Q: How does a binder grip a surface where long, charged side chains surround small nonpolar patches? That is the problem at this site on a putative enoyl-CoA hydratase 1 from Actinomycetes.

The target: MPLTVHGIPEILALGGRDLGHSDWKEVTQELIDAYAHVSGDHQWIHTDVARAADGPYGRTIAHGYMVLSWGIPMFGELLQVTGVGRALNYGTNRVRYPAPVPVGNRVRLHASVGEVKEVAGGGVQMTRAFTFELEGSRKPACVAESLTHFYP

The starting 93-residue minibinder: GISPDEAYDQFMDLYDDILYGDDGKADALMEQLKELVANATPEQKRAILRSKVSLKSQQNAQAENNLPESVKRNYAEIRQIEDDIAAELAALQ

A: At the start, its first helix meets target Arg94 and Arg96, its third lies across the target's strands, and several of its residues gather around target Arg138. All structures and binding outcomes here are computed, not measured.

Q: What does the first round, D5E, do?

A: Predicted binding is unchanged. Neither Asp nor Glu at this first-helix position holds a contact with the target, and the starting design stays.

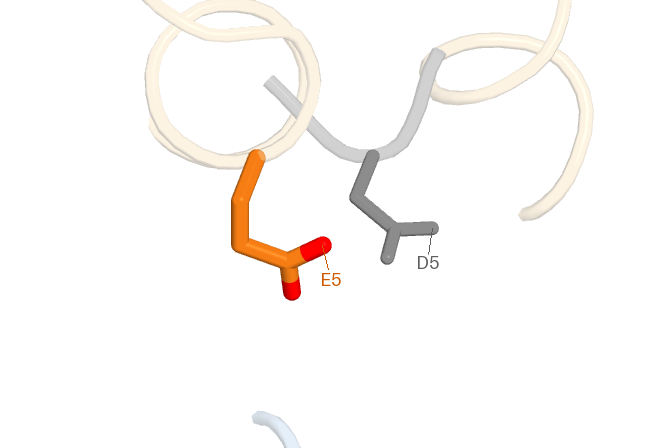
D5E, with no target residue near enough to draw; in close-ups, old side chains are gray, new ones orange and target residues blue. Dashes in these pictures mark polar contacts in a single prediction; the discussion ignores those that don't recur across predictions.

Q: And D9N?

A: It makes no appreciable predicted difference and is not kept. Asp9 and Asn9 both merely graze target Arg94, so this charge seems dispensable.

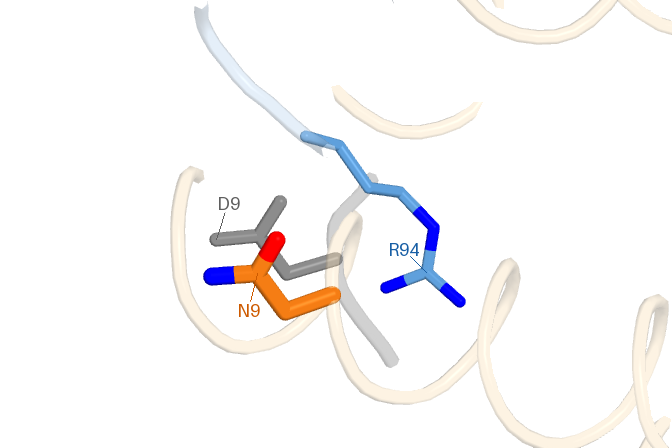
D9N beside target Arg94.

Q: What about M12E?

A: Predicted binding is reduced. Binder Met12 rests against target Arg94 and makes a backbone hydrogen bond to it, whereas the Glu variant has no reliable placement. Nonpolar packing may matter more here than an opposite charge.

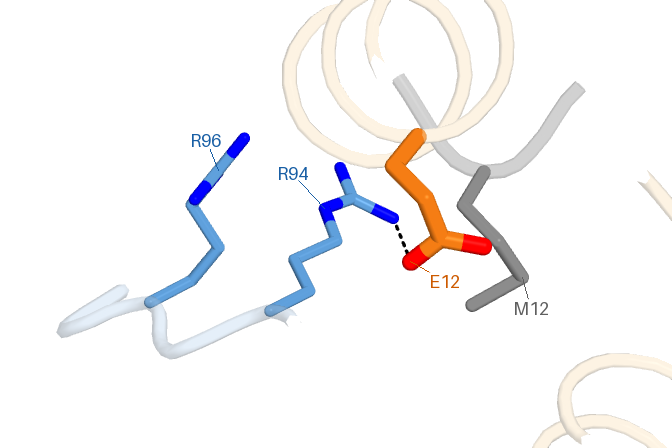
M12E with target Arg94 and Arg96.

Q: How does S57A/V71S fare?

A: It is a poorer predicted binder, and its position on the target is uncertain. Ser57, in the third helix, loses the hydroxyl that bonds to target Ser112. Val71, in the fourth, loses the nonpolar surface that meets target Arg138. Either loss could be responsible.

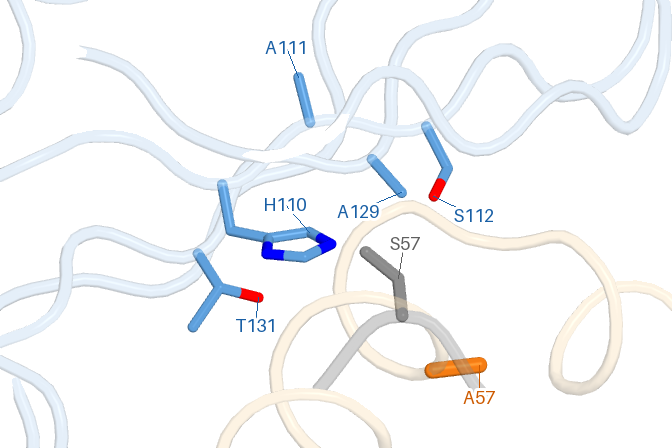
S57A overlaid on the earlier pose, near target His110, Ser112 and Thr131.

Q: What happens with M12Y/Y20Q?

A: The pair is predicted to diminish binding and leaves no dependable pose. Besides replacing Met12, it removes binder Tyr20, which lies against target Pro98, Lys139 and Pro140 and makes a backbone hydrogen bond to that lysine. The two effects cannot be separated.

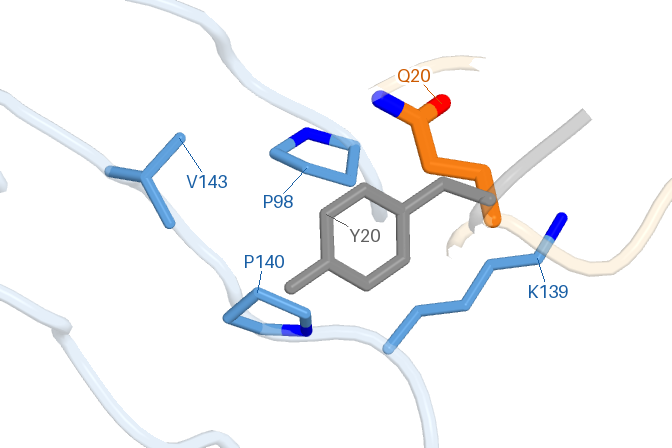
Y20Q overlaid on the earlier pose, near target Pro98, Lys139 and Pro140.

Q: And D9L/Y20H?

A: Predicted binding is again reduced, with no clear docking. Binder Asp9 hardly reaches target Arg94, so suspicion falls on the loss of the well-packed Tyr20, though this pair cannot prove it.

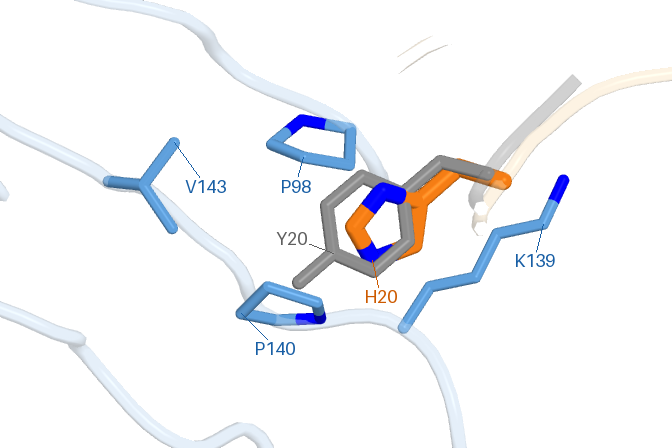
Y20H from D9L/Y20H, overlaid on the earlier pose near target Pro98, Lys139 and Pro140.

Q: What does Y20H do alone?

A: It too gives a poorer predicted binder that cannot be placed reliably. Prolines pack well against broad aromatic faces, and the smaller, more polar His ring probably covers target Pro98 and Pro140 less well.

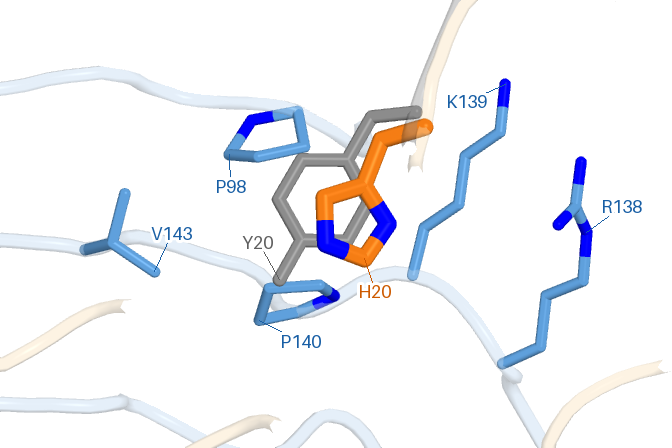
Y20H overlaid on the earlier pose, near target Pro98, Arg138, Lys139 and Pro140.

Q: What about Q58T, in the third helix?

A: Predicted binding stays level, so the starting design stands. Gln58 packs against target Thr131 and Val143, while Thr58 hydrogen-bonds to Thr131 instead. Binder Tyr20 picks up Val143 and binder Asp16 adds packing on target Arg96, apparently an even trade.

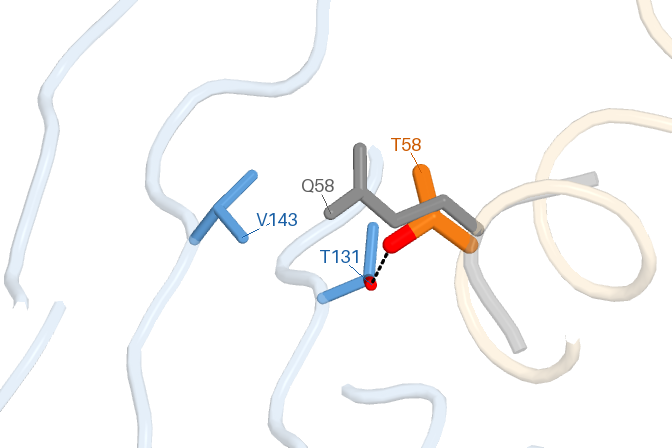
Q58T with target Thr131 and Val143.

Q: And D16L, in the first helix?

A: Predicted binding is improved, making this the best design so far. Asp16 forms salt bridges with target Arg94 and Arg96; Leu16 instead packs against both and against target Val143. Arginine has a hydrocarbon stem beneath its charged tip, which may explain the fit.

Binder Asp9 and Asp17 take over the bridges to Arg94 and Arg96, respectively. Binder Tyr8 also gains packing on target Glu145, while binder Gln58 leaves Val143.

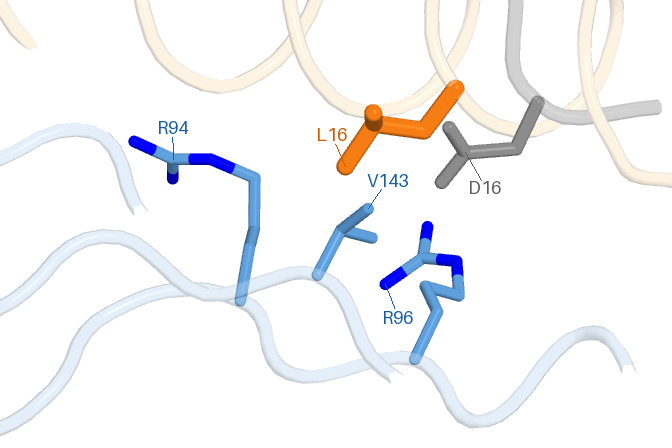
D16L with target Arg94, Arg96 and Val143.

Q: With Leu16 carried forward, what does Y8E do?

A: Predicted binding is sharply reduced, and no trustworthy pose remains. Tyr8, in the first helix, both hydrogen-bonds to target Glu145 and packs against it. Glu removes the ring and probably sets one negative charge against another.

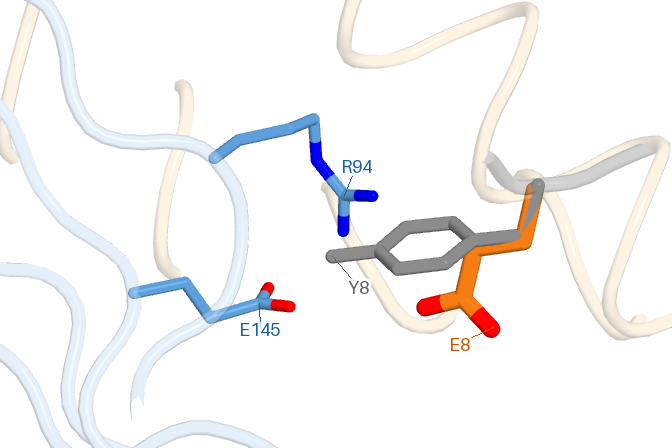
Y8E overlaid on the earlier pose, near target Arg94 and Glu145.

Q: How about Y8H/P68A?

A: This is a far poorer predicted binder, also without a clear placement. His may be too short to reproduce Tyr8's contacts with target Glu145. However, the binder's loop also loses Pro68, which leans on target Arg138, so neither mutation takes sole blame.

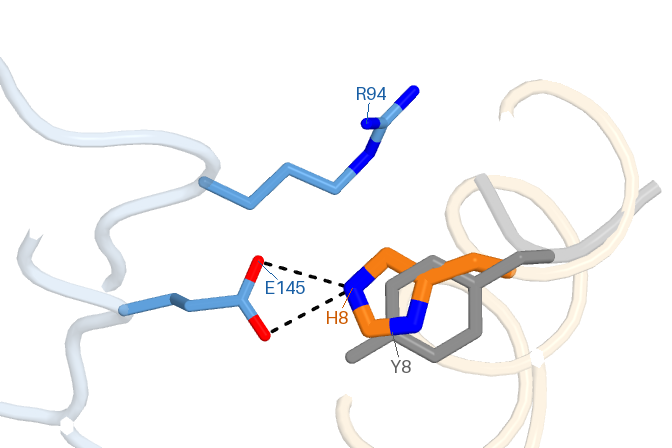
Y8H with target Arg94 and Glu145.

Q: What does Y20W bring?

A: Predicted binding is essentially unchanged, and Tyr20 stays. Trp keeps the contacts with target Pro98 and Pro140 and the backbone bond to target Lys139, and adds packing on that lysine. Other contacts shift both ways: binder Asp9 gains packing on target Arg94, for example, as Met12 loses it. Either large aromatic ring seems to serve.

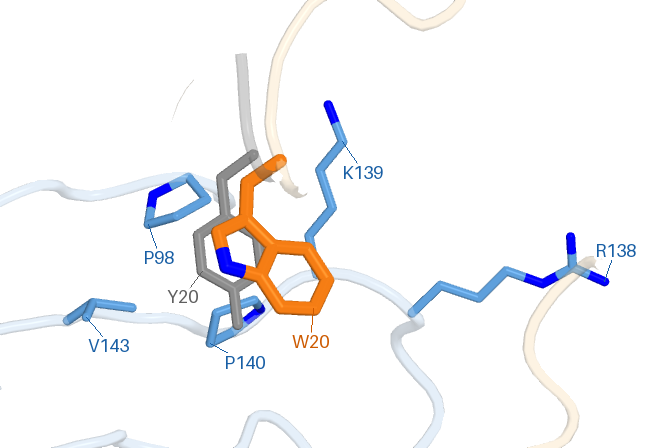
Y20W with target Pro98, Lys139 and Pro140.

Q: And L16E/Q59Y?

A: This pair is predicted to boost binding greatly and becomes the best design so far. Glu16 exchanges leucine's packing for a salt bridge to target Arg94. Position 59, in the third helix, has no steady target contact as Gln or Tyr.

Binder Ser54 gains a hydrogen bond to target Glu145, binder Gln58 regains target Val143, and binder Tyr20 trades target Pro98 for Lys139. The bridges from binder Asp9 and Asp17 disappear. Glu, one methylene longer than Asp, may place its charge better, but no round isolates it, and Tyr59 could act indirectly.

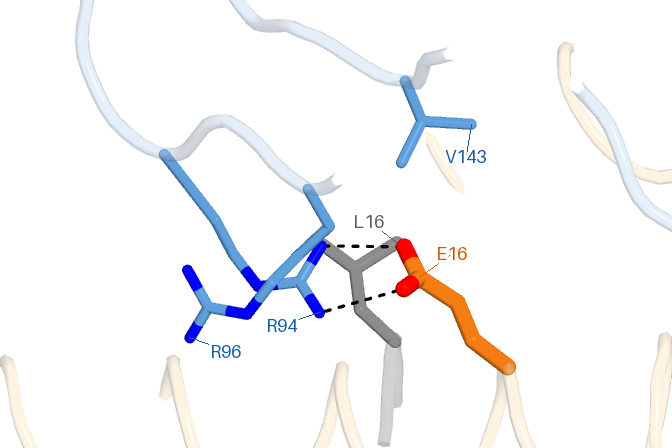
L16E with target Arg94, Arg96 and Val143.

Q: On that design, what does D23L/L67F do?

A: Predicted binding is greatly reduced. Asp23, in the second helix, forms a salt bridge with target Arg138, which Leu23 scarcely reaches. The binder's loop residue 67 packs against that arginine as either Leu or Phe, and binder Tyr20 now joins it. The lost bridge is the likelier cause, although Phe's bulk may contribute.

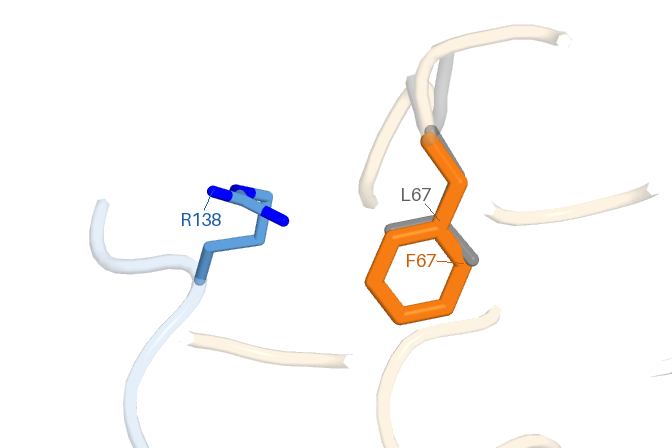
L67F with target Arg138.

Q: What about D9N/E69A?

A: Predicted binding holds steady, and neither mutation is kept. Binder residue 9 only brushes target Arg94 and Arg96 in either form, and residue 69, in the fourth helix, makes no lasting contact before or after.

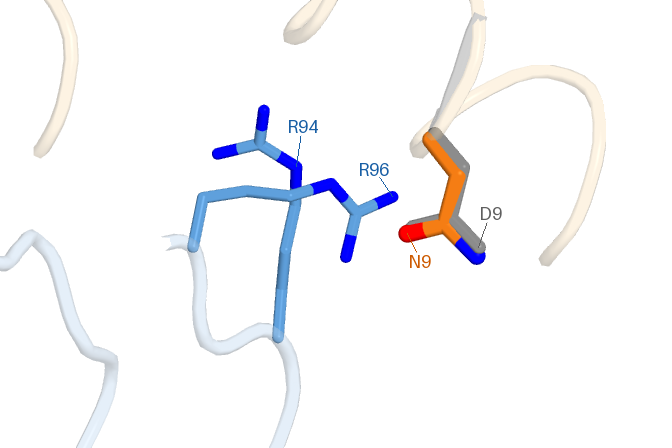
D9N with target Arg94 and Arg96.

Q: Which design is best overall?

A: The one from the L16E/Q59Y round, which differs from the start by D16E/Q59Y. It is a far better predicted binder than the start, with a confidently modelled interface.

Its sequence: GISPDEAYDQFMDLYEDILYGDDGKADALMEQLKELVANATPEQKRAILRSKVSLKSQYNAQAENNLPESVKRNYAEIRQIEDDIAAELAALQ

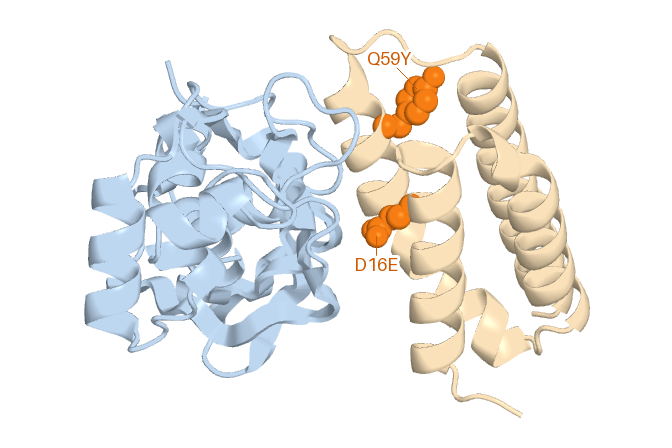
The final complex, with the target pale blue, the binder pale orange and the changed side chains, Glu16 and Tyr59, as orange spheres.

Q: So what does this target want from a binder?

A: The predictions favor well-placed acids facing its arginines: binder Asp13 at target Arg94 and Arg96, Glu16 at Arg94, and Asp23 at Arg138. At position 16, Leu outperforms Asp, and Glu together with Tyr59 does best.

They also favor packing around those charges: Tyr8 against target Glu145, Met12 against target Arg94, and Tyr or Trp at position 20 against target Pro140. In the modelled third helix, small Ala61 fits against the strands while polar Ser54, Ser57 and Asn60 supply hydrogen bonds, though none is tested alone.

The changes to avoid, by these predictions, are Glu at binder position 8 or 12, His at 20, and probably loss of the acid at 23. A nearby arginine is not reason enough to replace a packing residue with an acid.